The target is a PTS EIIB type-3 domain-containing protein from Lachnospiraceae.

Target sequence: MKRIVLICMSGLSTNLLVNKMKRTAKERGIEAEICAMSELAFTRYEKPTDVLLLGPQVSFRLEEMKQKLCPAGVRVALIEPENFARMDAEAVLQQAMEA

Starting antibody Fv, with heavy (H:) and light (L:) chains each numbered sequentially: VH: EVQLVESGGGLVQPGGSLRLSCAASGFTSGYSITNWVRQAPGKGLEWVGQIFIVLEYSTTHYAESVKGRFTISRDDSKNSLYLQMNSLKTEDTAVYYCARTPLEGGIQVLYWGQGTTVTVSS VL: DIVMTQTPLSLSVTPGQPASISCKSSQSDLDWDDDELTNWVLQKPGQSPQRLIYEASKRYSGVPDRFSGSGSGTDFTLKISRVEAEDVGVYYCMQLGLETTFGQGTKLEIK

Modelled complex:
């Protein structure tokens, strides 16, 4: 079971992508928990996280988040802007499963 | 101040073409969803299509009734979106609105333009 | 495909009385946070749509506090605590998404 969290500045775009990722994971038989939240909500999120994906609008946070979270075993990656724009759930899910 | 202004409507014969514009001001660049919505005389609001913008990237989606005939495009230099309408039918007669949701700043607020009228008749 | 169903489609109200409009989505049992996606708009006679409520319950600036939105999941409600003459028009619920969906509209008239 891989636990994936997506963060960006906007709940609309992130929620749309996460819902499509959940459907794709179910269709492919991939064992993943996928959710989206604000950065503030993540600071209070108590569940274990395996992968943190940043939306492109928060790309400037990438290096800080890596430094902060990689010691705790969290992989931090930026969602490719083109894949985010396309709502390409397969590509984003693949990025999360392999990163 | 955030504003959207549609233009380019007019009278056109069936089979003709027309390009509508949606000019935006007061929006930051980068991230948005903009929908084209139309309203035929005496009818309700009907979704036509959308453009999802992420920096230099964008994707478009269309209602089945216009797919293959209508195309949404962007011109960042003019801060404008276009709806290119080809092979127009009398059923395309409507007031056309653009409605935009900026995706920066965390607040999902919808803005509407004033509309532009398209009449398709012989 | 999501269908937004409004009830009633027409509403005739004595000035000063409350009004209530229901909007239901046909969404499947998938987890979906429709609150952030749900808006209400008013189209007054001869005018373009104007925004009233975003994120199911939040009023836009300049919208009188007699308008309130509520609901979650698939069921949403717009209430007007005291209908005034300027409230006449057609009310639409809508849900933002990859394909934006509108209700059929509810025509509000004064008795």
């Amino acid at each position: 079971m891989k636990r994936i969290v997506l963060i960006c500045m906007s709940g609309l775009s992130t929620n749309l992508l996460v819902n499509k990722m959940k459907r794709t994971a179910k269709e492919r038989g991939i064992e993943a928990e996928i959710c989206a939240m604000s950065e503030l909500a993540f600071t209070r999120y108590e569940k274990p996280t395996d992968v943190l994906l940043l939306g492109p609008q928060v790309s400037f946070r990438l290096e800080e988040m890596k430094q902060k979270l990689c010691p705790a075993g969290v992989r931090v990656a930026l969602i490719e802007p083109e894949n985010f724009a396309r709502m390409d759930a397969e590509a984003v899910l693949q990025q999360a499963m392999e990163a | 101040e955030v504003q959207l202004v549609e233009s380019g409507g007019g009278l056109v014969q069936p089979g003709g073409s027309l390009r509508l514009s949606c000019a935006a001001s007061g929006f930051t660049s980068g991230y948005s969803i903009t929908n084209w919505v139309r309203q035929a005389p005496g009818k309700g609001l009907e979704w036509v299509g959308q453009i999802f913008i992420v920096l230099e990237y964008s994707t478009t989606h269309y209602a089945e009734s216009v797919k293959g005939r209508f195309t949404i495009s962007r011109d960042d230099s003019k801060n404008s979106l276009y709806l290119q309408m080809n092979s127009l039918k009398t059923e395309d007669t409507a007031v056309y609105y653009c409605a935009r949701t900026p995706l920066e700043g965390g607040i999902q607020v919808l803005y509407w333009g004033q509309g532009t009228t398209v009449t398709v008749s012989s | 495909d999501i269908v937004m169903t409004q009830t009633p489609l027409s509403l005739s109200v004595t000035p000063g009385q409350p009004a209530s409009i229901s909007c239901k989505s046909s969404q499947s049992d998938l987890d979906w946070d429709d609150d952030e996606l749900t808006n209400w708009v008013l189209q007054k006679p001869g005018q373009s749509p104007q925004r009233l409520i975003y994120e199911a319950s939040k009023r836009y600036s300049g919208v009188p506090d007699r308008f309130s939105g509520s609901g979650s999941g698939t069921d949403f409600t717009l209430k007007i605590s005291r209908v005034e003459a300027e409230d006449v028009g057609v009310y639409y619920c809508m849900q933002l998404g990859l394909e934006t969906t509108f209700g059929q509209g509810t025509k509000l008239e004064i008795k």

All structures and outcomes described here were computed by prediction rather than measured.

The first variant carried H:Q108D in CDR-H3, where the glutamine had rested against target Gly11 and Leu12 and hydrogen-bonded to the Leu12 backbone (target residues take no prefix). It was predicted to bind better and became the working design. The aspartate hydrogen-bonded to Ser10 and to the backbones of Gly11 and Leu12. These last two begin a helix, where exposed backbone NH groups probably suit a short, negatively charged side chain. Elsewhere, H:Leu55 reached Pro81, while packing against Ala85, Arg23 and Asn19 loosened.

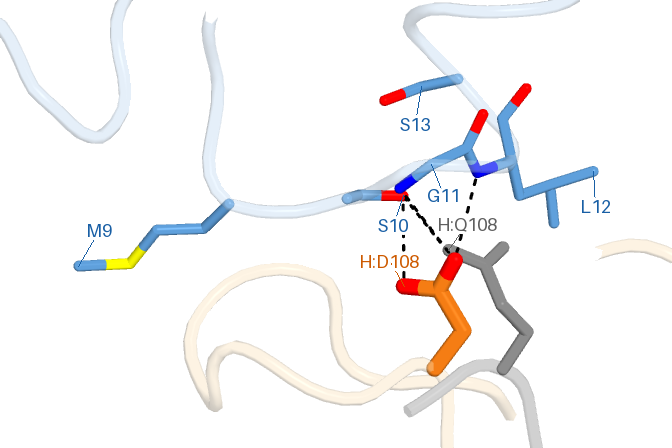
H:Q108D beside target Ser10, Gly11 and Leu12, with the old side chain gray, the new one orange and target residues blue. Here and below, any dashes link polar atoms that lie close in one sampled model; the text counts only contacts that most of the models share.

Next, H:Y57R in CDR-H2 was paired with L:L98V in CDR-L3. The tyrosine had lain against Pro81 and Glu82, and the leucine against Leu16. The modelled interface deteriorated sharply, and the binder could not be placed reliably. Lost packing at either site could be responsible.

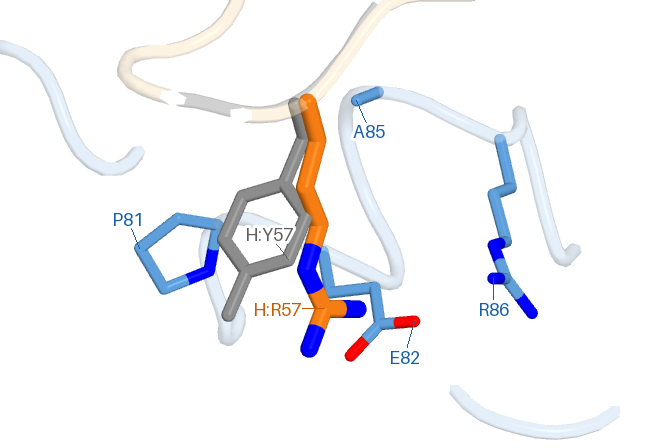
H:Y57R with target Pro81, Glu82, Ala85 and Arg86.

H:T59Y replaced a CDR-H2 threonine that hydrogen-bonded to the Ala85 backbone and touched Arg86. This variant was expected to be a much weaker binder and gave no dependable pose. Tyrosine also has a hydroxyl, but probably holds it too far out to preserve that bond.

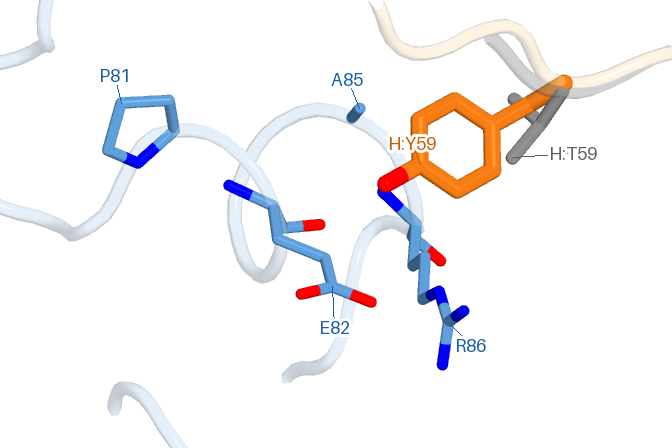
H:T59Y near target Ala85 and Arg86.

In CDR-H1, H:Y31R exchanged a tyrosine lying against Pro56 and Gln57. Predicted binding was far worse, with the complex too uncertain to assign contacts. Aromatic rings stack well on proline, and a flexible, charged arginine was likely a poor substitute.

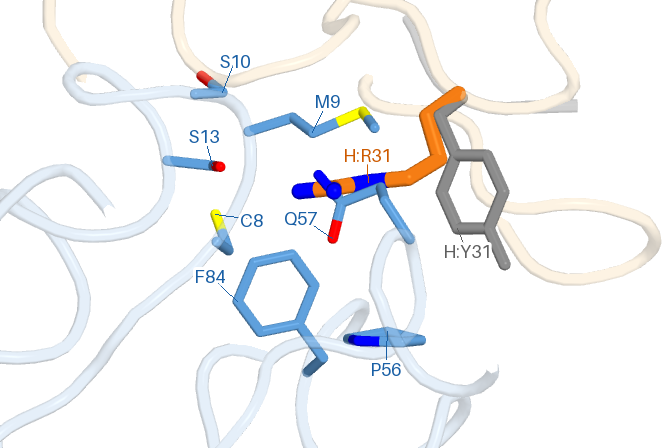
H:Y31R with target Pro56, Gln57 and surrounding residues.

L:G97L added a side chain in CDR-L3, where glycine had only grazed Leu12 and Leu16. The modelled interface was about as good as before, and the swap was not kept. The leucine found no lasting contact, suggesting that it had little to offer here. Light-chain contacts with Asn15 and Asn19 appeared, while H:Leu55 left Pro81.

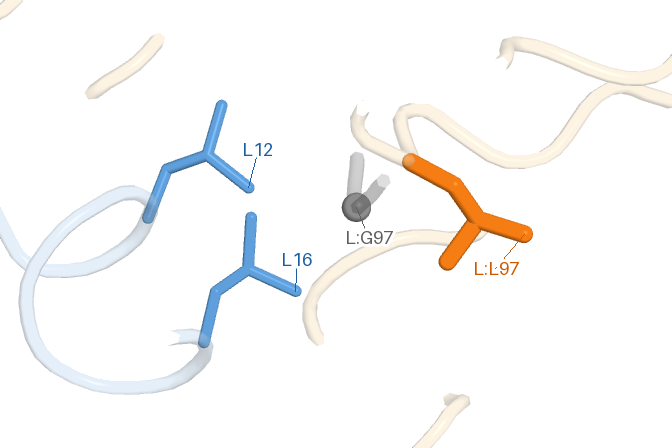
L:G97L with target Leu12 and Leu16.

H:F52R altered the CDR-H2 phenylalanine nestled among Ser13, Phe84, Ala85 and Met87. The result was a far poorer predicted binder with no trustworthy placement. Removing the ring and pushing a charge into this largely nonpolar patch were probably both costly.

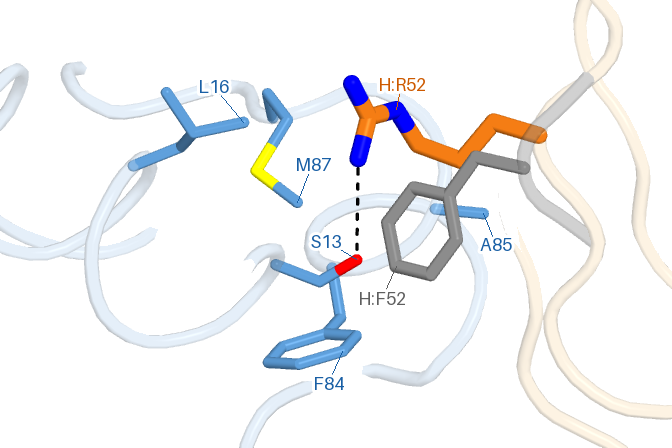
H:F52R among target Ser13, Phe84, Ala85 and Met87.

L:L37I moved the branch point of a CDR-L1 side chain that contacted Leu12. Predicted binding hardly changed, so leucine stayed. Isoleucine only brushed Leu12, but L:Asp31 gained a salt bridge to Lys20 and L:Glu36 met Asn15, which may have offset the loss.

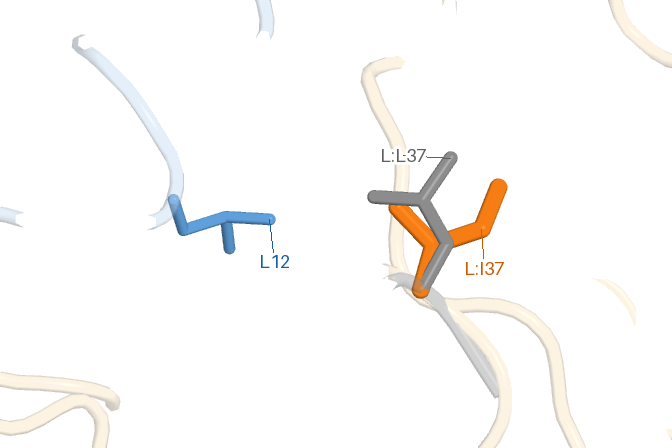
L:L37I beside target Leu12.

The following variant combined H:Y31N with H:G106K. The tyrosine had covered Pro56 and Gln57, while the CDR-H3 glycine had skimmed Met9. The pair was predicted to bind worse. Asparagine held no steady contact, and lysine stayed at the fringe of Met9. H:Val54 lost Pro81 and L:Leu98 lost Leu16, although contacts formed elsewhere with Leu12, Arg23 and Lys26. The missing ring is a plausible cause, but neither swap was tested alone.

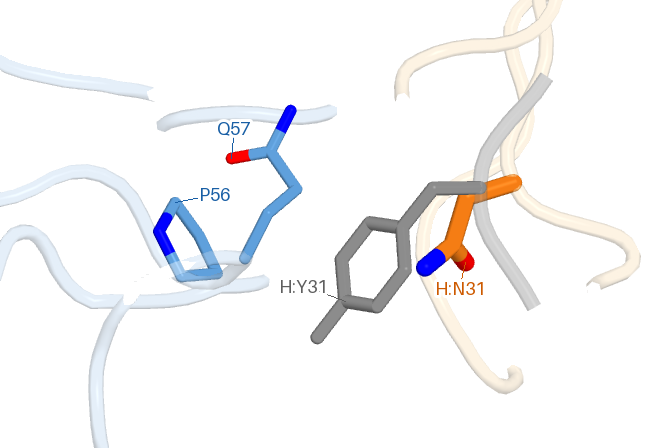
H:Y31N with target Pro56 and Gln57.

L:L98I reshaped the CDR-L3 leucine that leaned on Leu16. The variant was neither a better nor a poorer predicted binder and was set aside. Isoleucine touched Lys20 instead, and L:Glu36 hydrogen-bonded to Asn15, apparently an even trade.

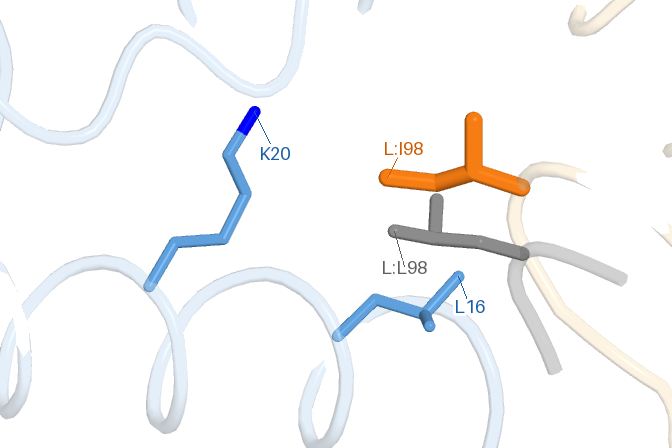
L:L98I with target Leu16 and Lys20.

H:Y31S put a small polar residue in place of the ring on Pro56 and Gln57. The modelled interface deteriorated greatly, leaving no reliable pose. Serine retains a hydroxyl but presumably cannot supply the broad surface that tyrosine laid on this loop.

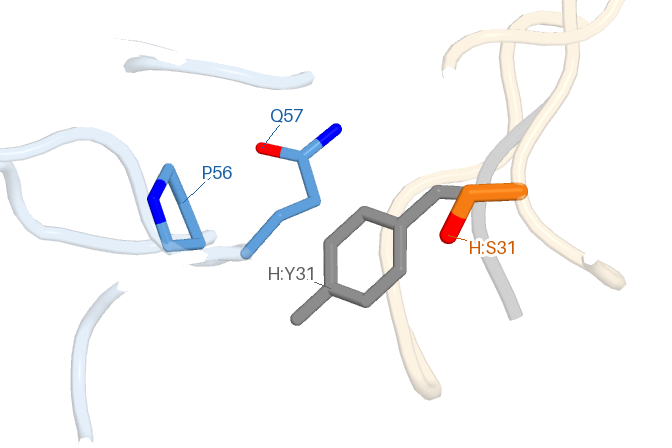
H:Y31S with target Pro56 and Gln57.

H:Y31R was then tried together with H:L103Q. Besides the tyrosine on Pro56 and Gln57, this changed a CDR-H3 leucine that touched Ser10 and bonded through its backbone to Gln57. The variant was expected to be a much weaker binder, and its contacts could not be resolved. H:Y31R alone had caused a large drop, so the glutamine's effect remained unknown.

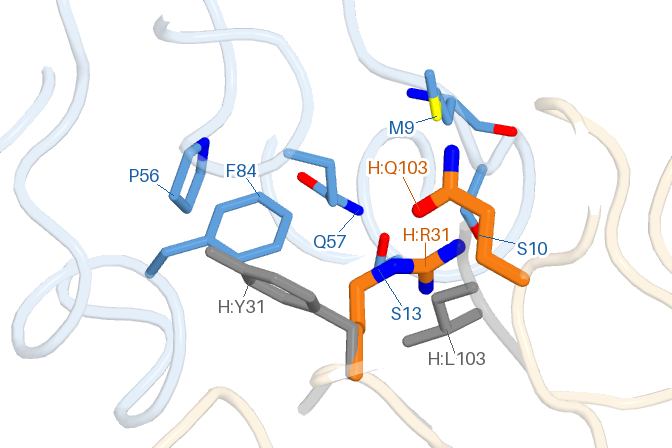
H:L103Q and H:Y31R near target Ser10, Pro56 and Gln57.

H:Y31F removed only the hydroxyl from the tyrosine against Pro56 and Gln57. The modelled interface improved, and the swap joined the working design. Phenylalanine kept both contacts, while L:Leu98 slipped off Leu16. Alongside the arginine, asparagine and serine variants, this pointed to the ring as the useful part. The contacts did not explain the gain itself, though an unpartnered hydroxyl can be costly to bury.

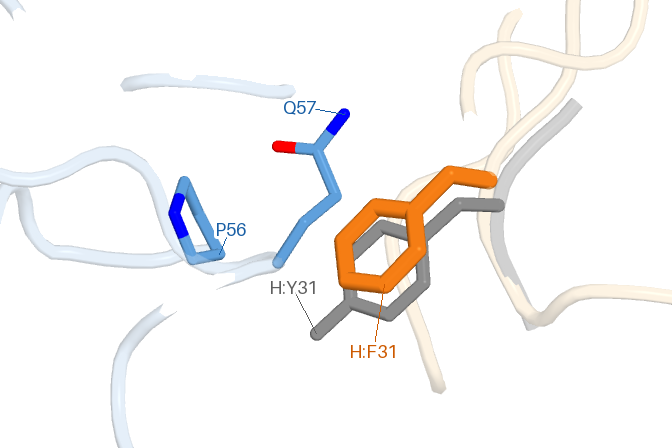
H:Y31F with target Pro56 and Gln57.

H:G106Y placed a large ring on the CDR-H3 glycine, which now shared a backbone-to-backbone hydrogen bond with Met9. Predicted binding stayed about level, and glycine was retained. Tyrosine preserved that bond, added others to the Cys8 and Met37 backbones, and spread over Cys8 through Gly11 and Ser38. Why these extra contacts brought no benefit was unclear.

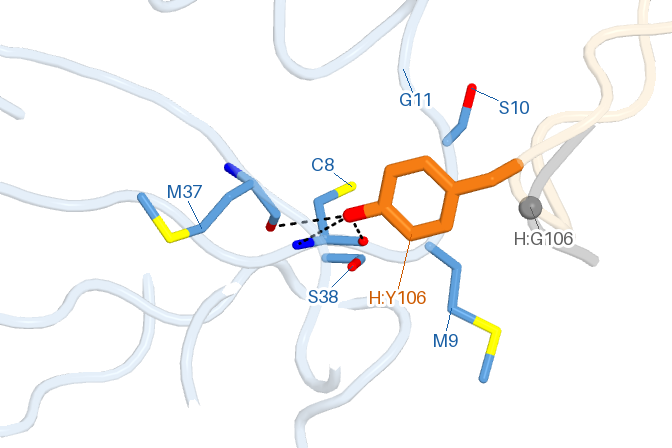
H:G106Y with target Cys8 through Gly11, Met37 and Ser38.

L:G97Y changed the CDR-L3 glycine, by then in faint contact with Leu16 alone. This made a poorer predicted binder. Tyrosine scarcely reached Leu16 either, although H:Thr59 regained its packing against Ala85. Since leucine had been tolerated, the larger, stiffer ring may have been harder for the loop to accommodate.

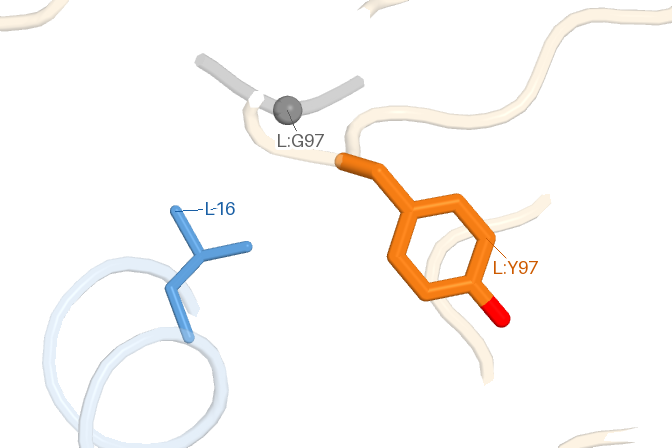
L:G97Y beside target Leu16.

H:V54M lengthened the CDR-H2 valine seated among Pro56, Pro81, Phe84 and Ala85. The variant was predicted to bind far worse, and no credible arrangement emerged. Methionine is also hydrophobic, so the likely problem was shape, with the recess fitting a compact, branched side chain.

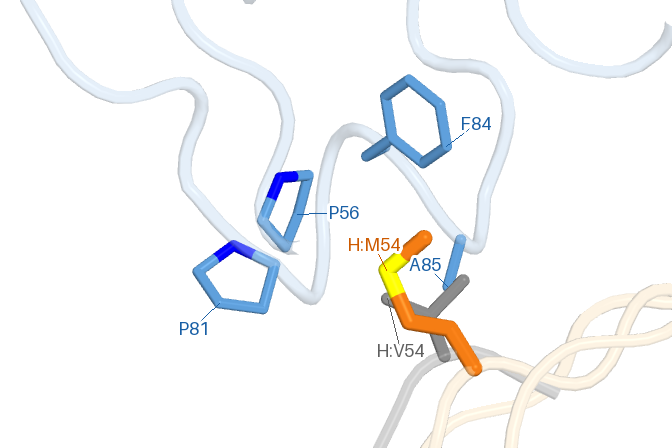
H:V54M among target Pro56, Pro81, Phe84 and Ala85.

H:G105L replaced another CDR-H3 glycine, one that lightly touched Met9. The modelled interface held roughly steady, and the swap was not adopted. Leucine made no consistent contact, probably because it faced away from the target, and the backbone bond between H:Gly106 and Met9 disappeared.

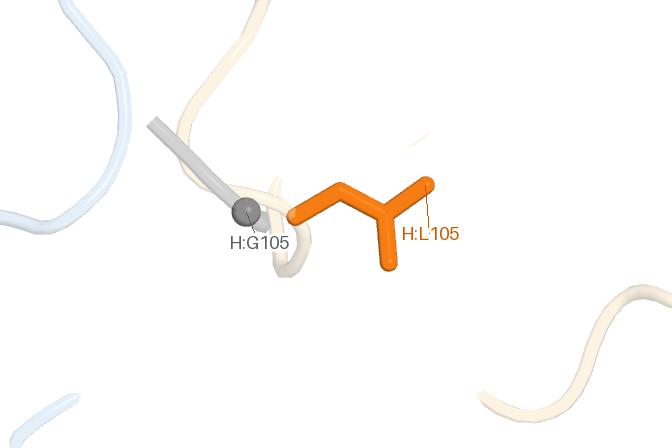
H:G105L, with no target residue near enough to be drawn.

Two CDR-L1 acids were exchanged together in L:D29L and L:E36I. The aspartate's backbone had bonded to Arg23, and the glutamate had made only glancing contact with Asn15 and Asn19. This variant was expected to be a stronger binder, and both swaps entered the working design. L:Ile36 settled against Gly11 and Asn15, and the L:Leu29 backbone bonded to Asn19. L:Leu30 also gained contact with Asn15 and Asn19, and H:Thr59 with Ala85. A less charged loop may have fitted the helix more closely, but neither swap could be credited separately.

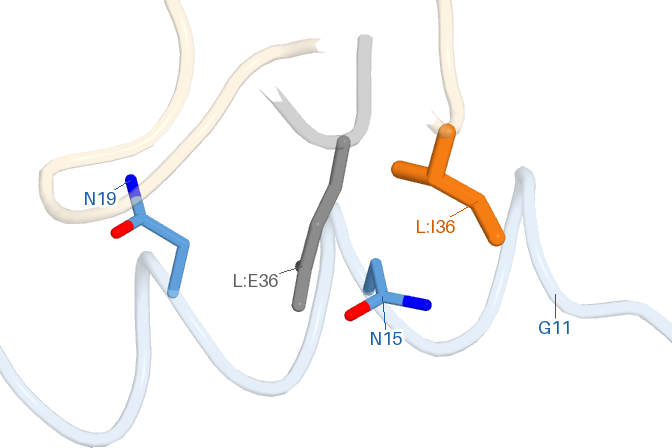
L:E36I with target Gly11, Asn15 and Asn19.

H:I33L in CDR-H1 and L:L96I in CDR-L3 changed the branching of two side chains that both contacted Leu12. Predicted binding was essentially unchanged, and neither was carried forward. L:Ile96 maintained its contact while H:Leu33 only grazed Leu12, suggesting some latitude in hydrophobic shape here.

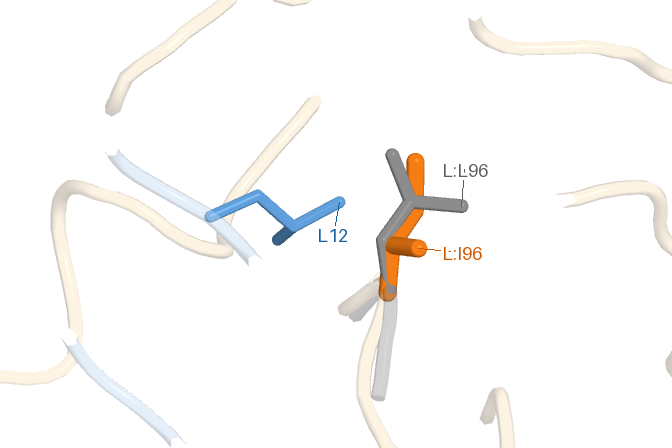
L:L96I beside target Leu12.

The best design overall carried H:Q108D, H:Y31F, L:D29L and L:E36I. It was predicted to bind far better than the start, with moderate confidence in its modelled interface.

Final sequence: VH: EVQLVESGGGLVQPGGSLRLSCAASGFTSGFSITNWVRQAPGKGLEWVGQIFIVLEYSTTHYAESVKGRFTISRDDSKNSLYLQMNSLKTEDTAVYYCARTPLEGGIDVLYWGQGTTVTVSS VL: DIVMTQTPLSLSVTPGQPASISCKSSQSLLDWDDDILTNWVLQKPGQSPQRLIYEASKRYSGVPDRFSGSGSGTDFTLKISRVEAEDVGVYYCMQLGLETTFGQGTKLEIK

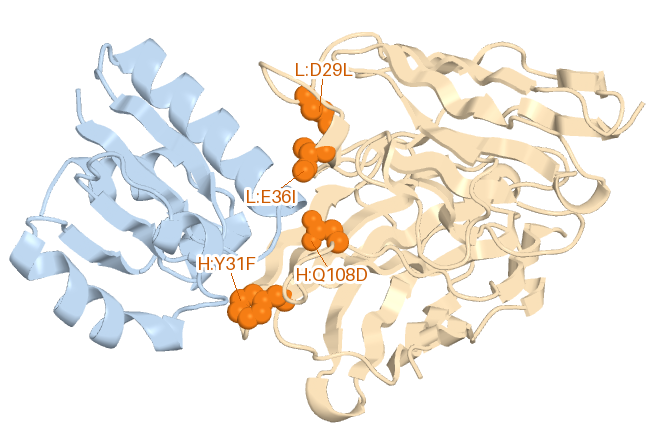
The final complex, with the target pale blue, the binder pale orange and side chains that differ from the start as orange spheres.

For this target, the predictions favored a closely fitted heavy-chain surface over Pro56 and the Pro81 to Met87 patch. That meant an aromatic ring at H:31, preferably phenylalanine, together with H:Phe52, a compact H:Val54 and H:Thr59 bonding to the Ala85 backbone. H:Tyr57 on Pro81 and Glu82 also seemed worth keeping, though it was changed only in a pair. At the start of the Gly11 helix, the predictions preferred aspartate at H:108, with the aliphatic H:Ile33 and L:Leu96 beside Leu12. Along that helix, they favored L:Leu29 and L:Ile36 together over the two acids.

The changes to avoid were arginine or a small polar residue at H:31, arginine at H:52, greater length at H:54, and a bulky ring at H:59 or L:97. Enlarging the glycines at H:105 and H:106, or interchanging leucine and isoleucine around Leu12 and Leu16, brought no predicted gain, even where it added contacts.